Designing a helical minibinder against ribonuclease HI

How does a small helical protein grip a surface that mixes oily, polar and charged groups? This site on the target, ribonuclease HI, sets a tryptophan and small side chains among positive charges, beside a loop that offers a histidine, a glutamate and exposed backbone. A binder has to cover the nonpolar parts while compensating the polar ones for the water it displaces.

Target sequence: MALSIYVDGSGGTNSGYGFFVKETGESNYENKPEITNNQAEYLAIISALKKFENSNDEIIIYSDSKNTVNQLNHEFAINNEQLRSLAREAWSLIAKFSNLKLRWVPRSENLAGKMLGS

Starting binder sequence: QNSEKVEKAKKEIEEAKEALWKLIGALKINFKLKDKGYLSEEQSESIYSSIDRNIDLYQKALAKAEAELAAQ

Co-folded model of the target and the binder:
Amino acid sequence: MALSIYVDGSGGTNSGYGFFVKETGESNYENKPEITNNQAEYLAIISALKKFENSNDEIIIYSDSKNTVNQLNHEFAINNEQLRSLAREAWSLIAKFSNLKLRWVPRSENLAGKMLGS
Amino acid sequence: QNSEKVEKAKKEIEEAKEALWKLIGALKINFKLKDKGYLSEEQSESIYSSIDRNIDLYQKALAKAEAELAAQ
Repeated sequence: MALSIYVDGSGGTNSGYGFFVKETGESNYENKPEITNNQAEYLAIISALKKFENSNDEIIIYSDSKNTVNQLNHEFAINNEQLRSLAREAWSLIAKFSNLKLRWVPRSENLAGKMLGS
Repeated sequence: QNSEKVEKAKKEIEEAKEALWKLIGALKINFKLKDKGYLSEEQSESIYSSIDRNIDLYQKALAKAEAELAAQ
């Protein structure tokens, strides 16, 4: 019926990103070197969008990055060109869903936690 | 006046946000029409490119209005 997908990303020397699906327990993680924390957060969302792009379910994506959520929900501007490019990719994927929401959650409530790459 | 500049910047922020949401809606319509066969791949790509350019313009407008508000 509805899927609650928690995402997380981390930049730096041991960088990567992934997601966790609350209802099914499915998880995914990908190492990706040479990315920033913000890039990792965007890539985490993009990976979830790609994985579930054919779903007819209501999908809620939860991120603990307030900047990323607000940028993708058009509350904050995006001034970094690399992040703007990732945002345009995310928006084109989001546009293919019939019922998708992106919400912020506190880090303590992020079920992906830092576990996927932390 | 500072008050007038603040209200103008706030209005510009809201207008940019609204335009960006409408542009995402336009992406949805474009992809739906392509999937249903009403648009060719080439037609859909042309429309996507126009929408993407406008997204860039309104993102920059949002950034300018945010900077103006922060300067007050």

None of these binders has been made or assayed, so the structures and binding effects are all predictions. Each mutant is built from and compared with the current lead, initially the starting binder, and substitutions are always in the binder.

Binder L20, on the first helix, rests against target H74, while I55, on the second, meets target W91. What do L20Y and I55V do together? Predicted affinity is much lower, and no reliable binding arrangement emerges. Tyrosine may crowd the histidine, or valine may fall short of the tryptophan, but the effects cannot be separated.

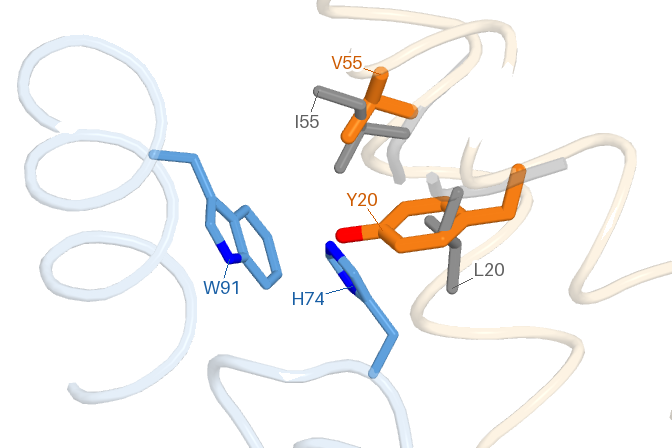
L20Y and I55V are overlaid on the earlier pose near target H74 and W91, with old side chains gray, new ones orange and target residues blue. Only one of the repeated predictions is pictured each time, with dashes for its possible hydrogen bonds; some don't hold up in repeat predictions, and the text doesn't count them.

What follows from F31Y and L62P, given that binder F31 covers target S92, A95 and K96, and L62 touches target A77? The modelled interaction gets far weaker. Y31 retains only K96, P62 has no lasting contact, and binder K17 loses its salt bridge to target E75 as other contacts shift. Proline probably distorts the second helix, though the tyrosine may contribute.

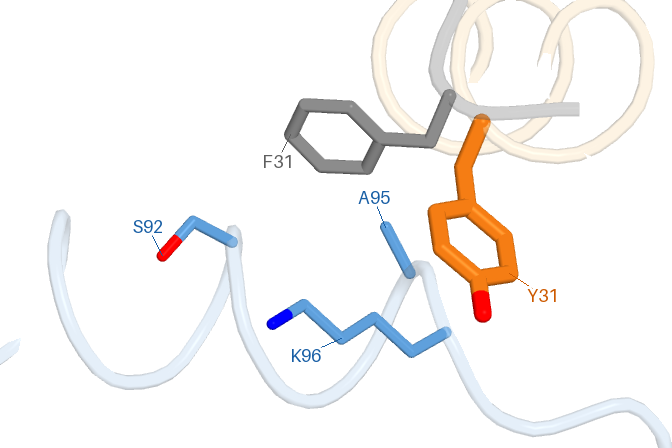
F31Y is shown with target S92, A95 and K96.

Binder leucines L27 and L62 lie against target A95 and A77, respectively. How does a mutant with L27V and L62H fare? It comes out far behind in the prediction and cannot be placed on the target with confidence. A shorter side chain and a more polar one may each cover an alanine less well than leucine does.

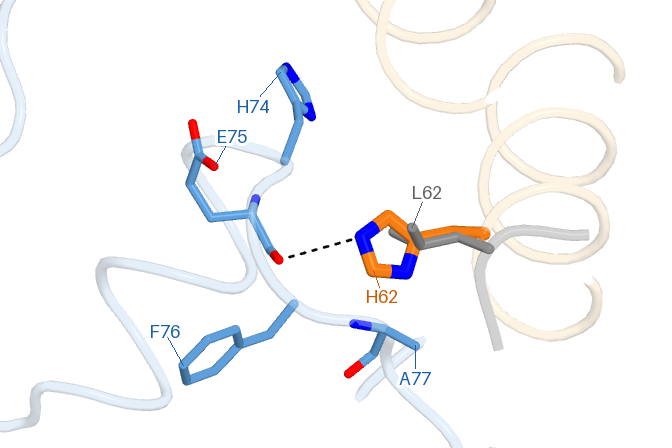
L62H is shown beside target H74, E75, F76 and A77.

F31E replaces the ring over target S92, A95 and K96, and Y48T shrinks a second-helix residue that only grazes S92. What is the result? Predicted affinity is about the same, and the current lead stays. E31 still meets A95 and K96, while T48 makes no persistent contact. Glutamate may suit the neighboring lysine well enough to stand in for the ring.

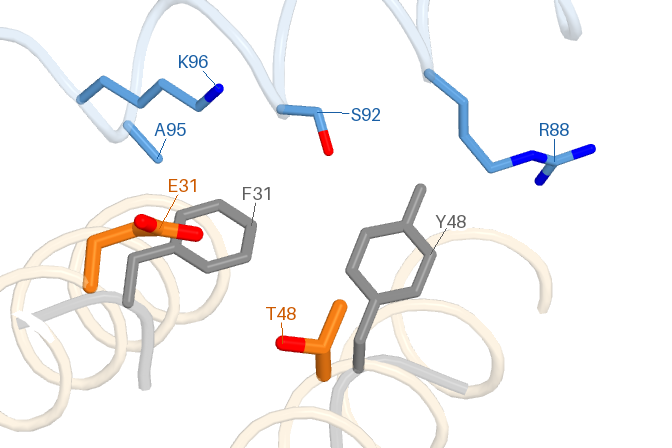
F31E and Y48T appear with target R88, S92, A95 and K96.

Binder K17 forms a salt bridge with target E75, as binder D56 does with target R84. What happens with K17L and D56E? The pair is predicted to diminish binding sharply, leaving no dependable pose. Leucine cannot pair with a carboxylate, which is one plausible cause, but the longer acid at position 56 could also fit poorly.

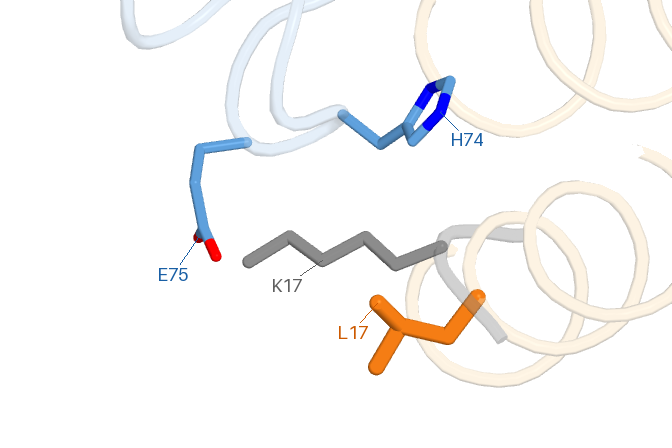
K17L is overlaid on the earlier pose near target H74 and E75.

What if K17Q replaces that partner of target E75, while A63W enlarges a residue that just brushes target A77 and N79? The substitutions are predicted to be tolerated, with no real change, and are not kept. Q17 hydrogen-bonds to the backbone of target H74, and W63 leans on N79. Either contact might offset the missing salt bridge.

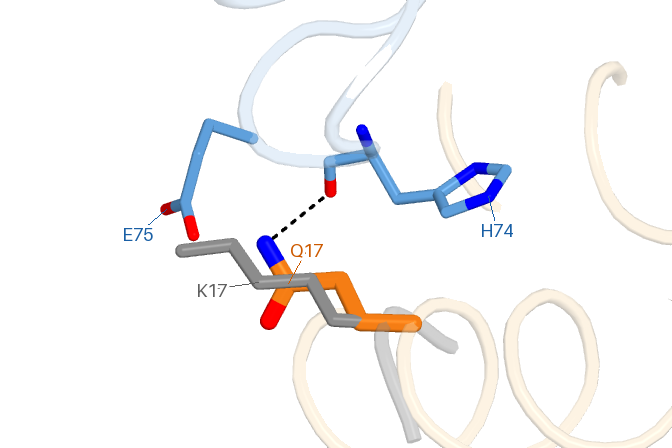
K17Q is shown with target H74 and E75.

Binder W21 spans target N73 and H74, and L62 sits against target A77. How do W21Q and L62V compare? The modelled interaction gets much weaker. Q21 keeps only H74 and V62 scarcely reaches A77. The binder gains contacts with target R84 and R88 but loses its salt bridge to E75 and its hydrogen bond to the I78 backbone, suggesting that the smaller side chains loosen its hold on the loop.

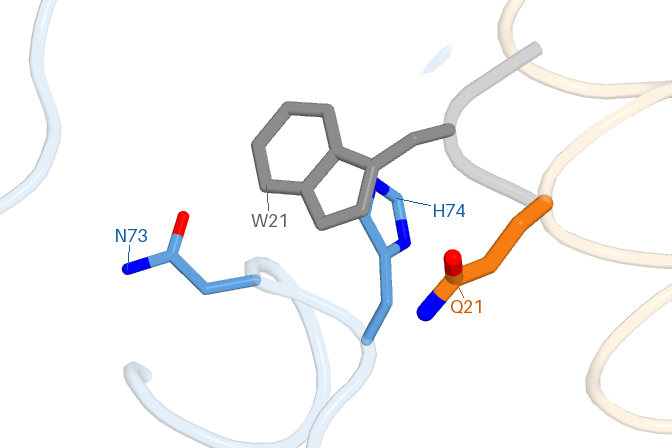
W21Q is shown with target N73 and H74.

On the second helix, binder K60 makes only glancing contact with target R84. What does K60D do? It is predicted to boost binding greatly, and this mutant becomes the current lead. D60 forms a salt bridge with R84, and binder Q59 also settles against that arginine. The likely reason is that reversing the charge turns repulsion into attraction.

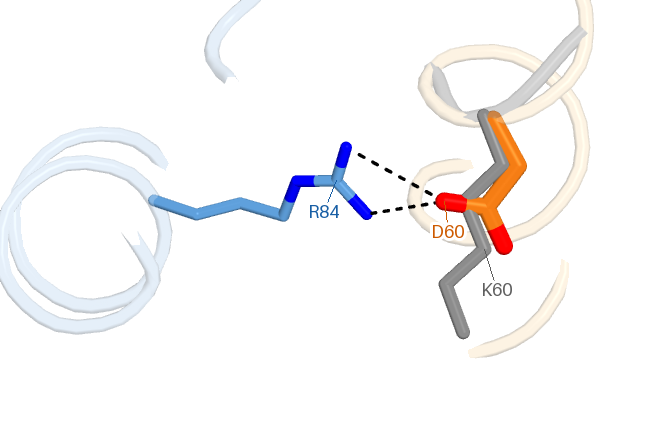
K60D is shown with target R84.

What does F31P alone do at the first-helix position covering target S92, A95 and K96? It is predicted to be severely damaging. P31 holds no stable contact, binder L27 shifts from target A95 to W91, and binder W21 and Y48 lose interactions with target N73 and S92, respectively. Since glutamate appears tolerable here, the cause is probably proline's short reach and disruption of the helix, more than the missing aromatic ring.

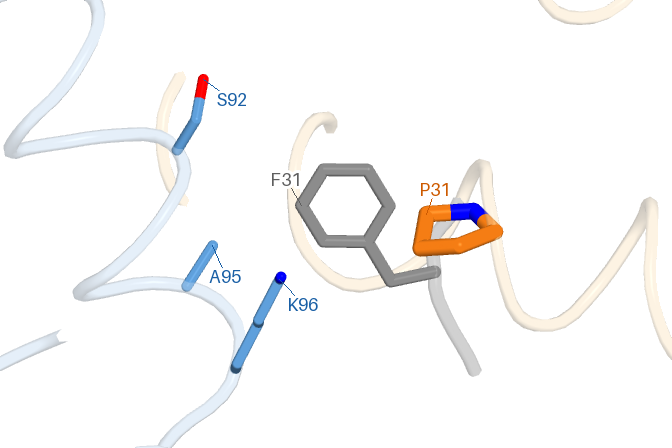
F31P is shown with target S92, A95 and K96.

Binder I24 touches target H74 and W91, while E66 lies along target F76 and A77 and hydrogen-bonds to the A77 backbone. What comes of I24D with E66Q? Predicted affinity is higher, and both substitutions enter the current lead. D24 adds a hydrogen bond to H74, and Q66 bonds to the backbone of target E75 and A77. Binder L27 picks up W91, although packing against target N73 and I78 is lost. Better polar pairing may explain the gain, as aspartate can accept a hydrogen bond from histidine and glutamine can both donate and accept, but neither earns the credit alone.

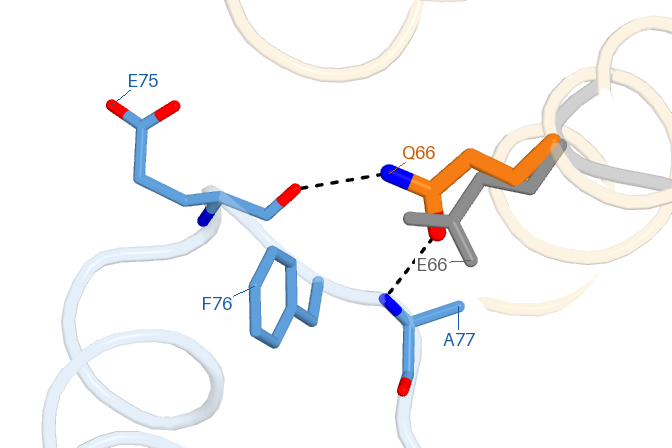
E66Q is shown with target E75, F76 and A77.

Neither E12 on the binder's first helix nor Y58 on its second touches the target consistently. What is the effect of E12A and Y58A? The modelled interaction is essentially unchanged, so the current lead stands. The alanines make no regular contact either, which fits positions outside the interface.

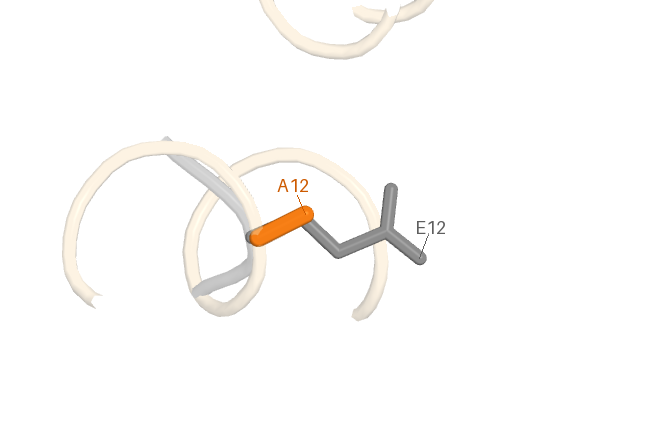
E12A is shown, with no target residue near enough to draw.

Binder Y48 rests on target S92 in the current lead. What happens when Y48L accompanies Y58A, at the position lying clear of the target? This mutant comes out ahead in the prediction and becomes the current lead. L48 only skims S92, and A58 stays out of contact. Binder W21 and Q59 regain their packing with target N73 and I78, respectively, while Q59 leaves target W91 and the salt bridges from binder D52 to target R88 and binder D56 to target R84 disappear. The previous mutant points to Y48L as the likelier cause, but these mixed contact changes do not explain the gain.

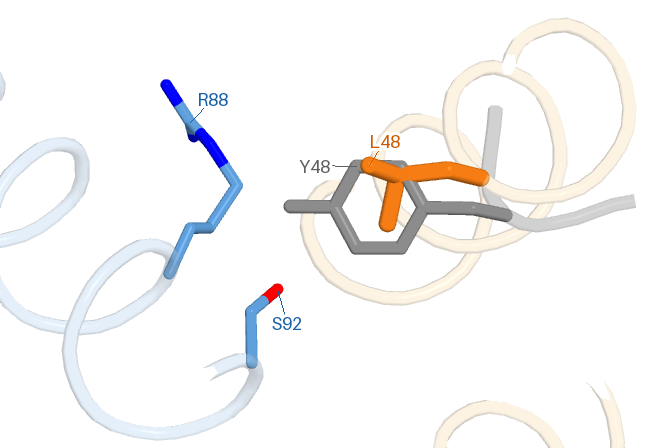
Y48L is shown with target R88 and S92.

What about E12A with N30H, at first-helix positions that have no sustained target contact? Predicted affinity holds about level, and neither is carried forward. Neither new side chain engages the target. Binder W21 slips off target N73, apparently at little cost.

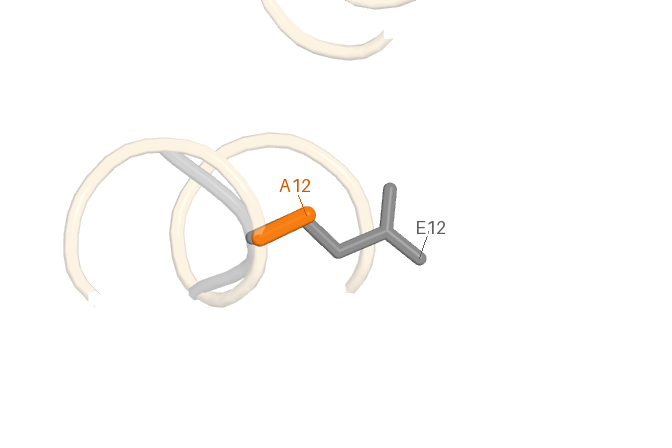
E12A appears with no target residue within drawing range.

Binder F31 covers target S92, A95 and K96, while Q59 touches target I78 and R84 and hydrogen-bonds to the I78 backbone. How does F31P fare with Q59N? The mutant comes out behind in the prediction. P31 again loses contact, whereas N59 preserves the glutamine's interactions and adds target A77. Proline is the likelier cause, given its effect alone.

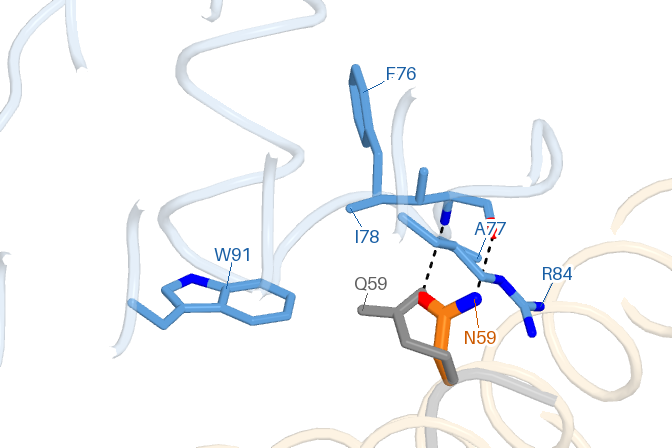
Q59N is shown among target F76, A77, I78, R84 and W91.

K17L replaces the salt-bridge partner of target E75, and F31L the ring over target S92, A95 and K96. Where does this mutant land? Its predicted affinity is far lower. L17 merely brushes target H74, L31 reaches only K96, and binder W21 loses target N73. Lost charge pairing and reduced coverage could both contribute.

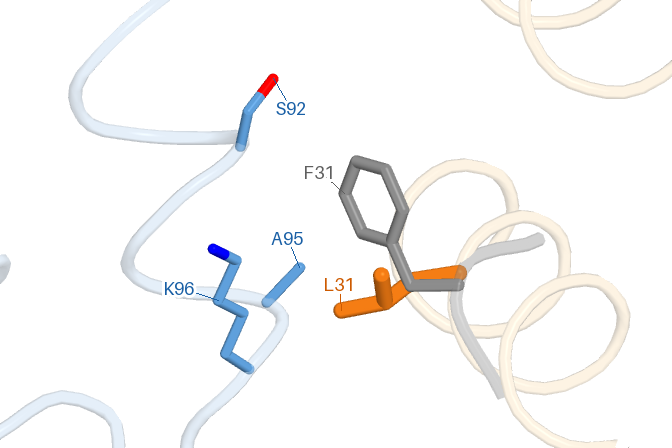
F31L is shown with target S92, A95 and K96.

Binder L20 nestles against target H74. What does L20R do? It is predicted to diminish binding greatly. The binder adopts a different pose, where R20 hydrogen-bonds to target N79 and forms a salt bridge with target E81, but presses against the like-charged target R84. A long, charged side chain probably fits the original site poorly, and its new contacts do not seem to compensate.

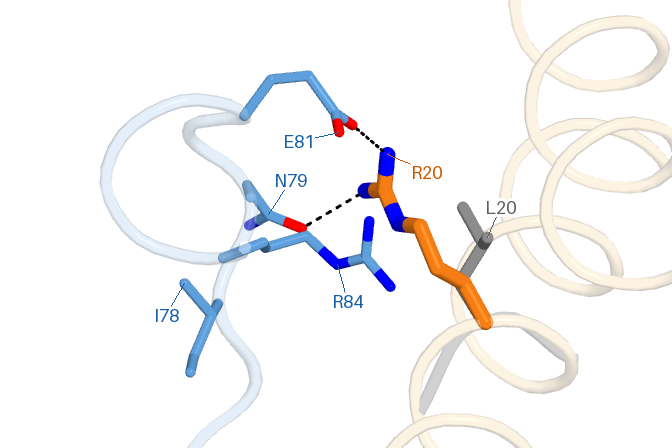
L20R is shown near target I78, N79, E81 and R84, with the old binder overlaid on the new pose.

The best design overall carries I24D, Y48L, Y58A, K60D and E66Q. Its interface is modelled with confidence, and its predicted affinity is much higher than that of the starting binder.

Final binder sequence: QNSEKVEKAKKEIEEAKEALWKLDGALKINFKLKDKGYLSEEQSESILSSIDRNIDLAQDALAKAQAELAAQ

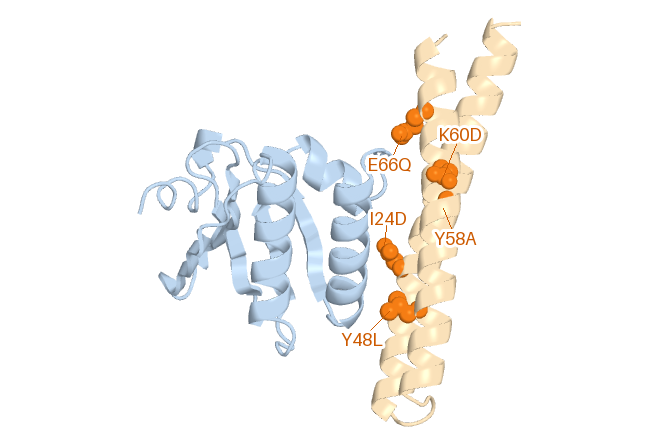
The final complex shows the target in pale blue and the binder in pale orange, with side chains that differ from the start as orange spheres.

What, then, does this target want from a binder? The predictions favor acidic side chains facing its arginines, most clearly binder D60 opposite target R84, with binder D52 and D56 beside target R88. Along the target's loop they favor polar partners: binder K17 for the E75 side chain, D24 for H74, and the amides Q59 and Q66 for exposed backbone. Nonpolar packing completes the interface, with binder L20 and W21 on target H74, L27 and I55 on target W91, L62 on target A77, and K28 and F31 around target A95.

The predictions argue against lysine at binder position 60, arginine at 20 and proline within the contacting helices. They also caution against leucine at 17 and against replacing W21 or L62, although that evidence comes only from paired substitutions.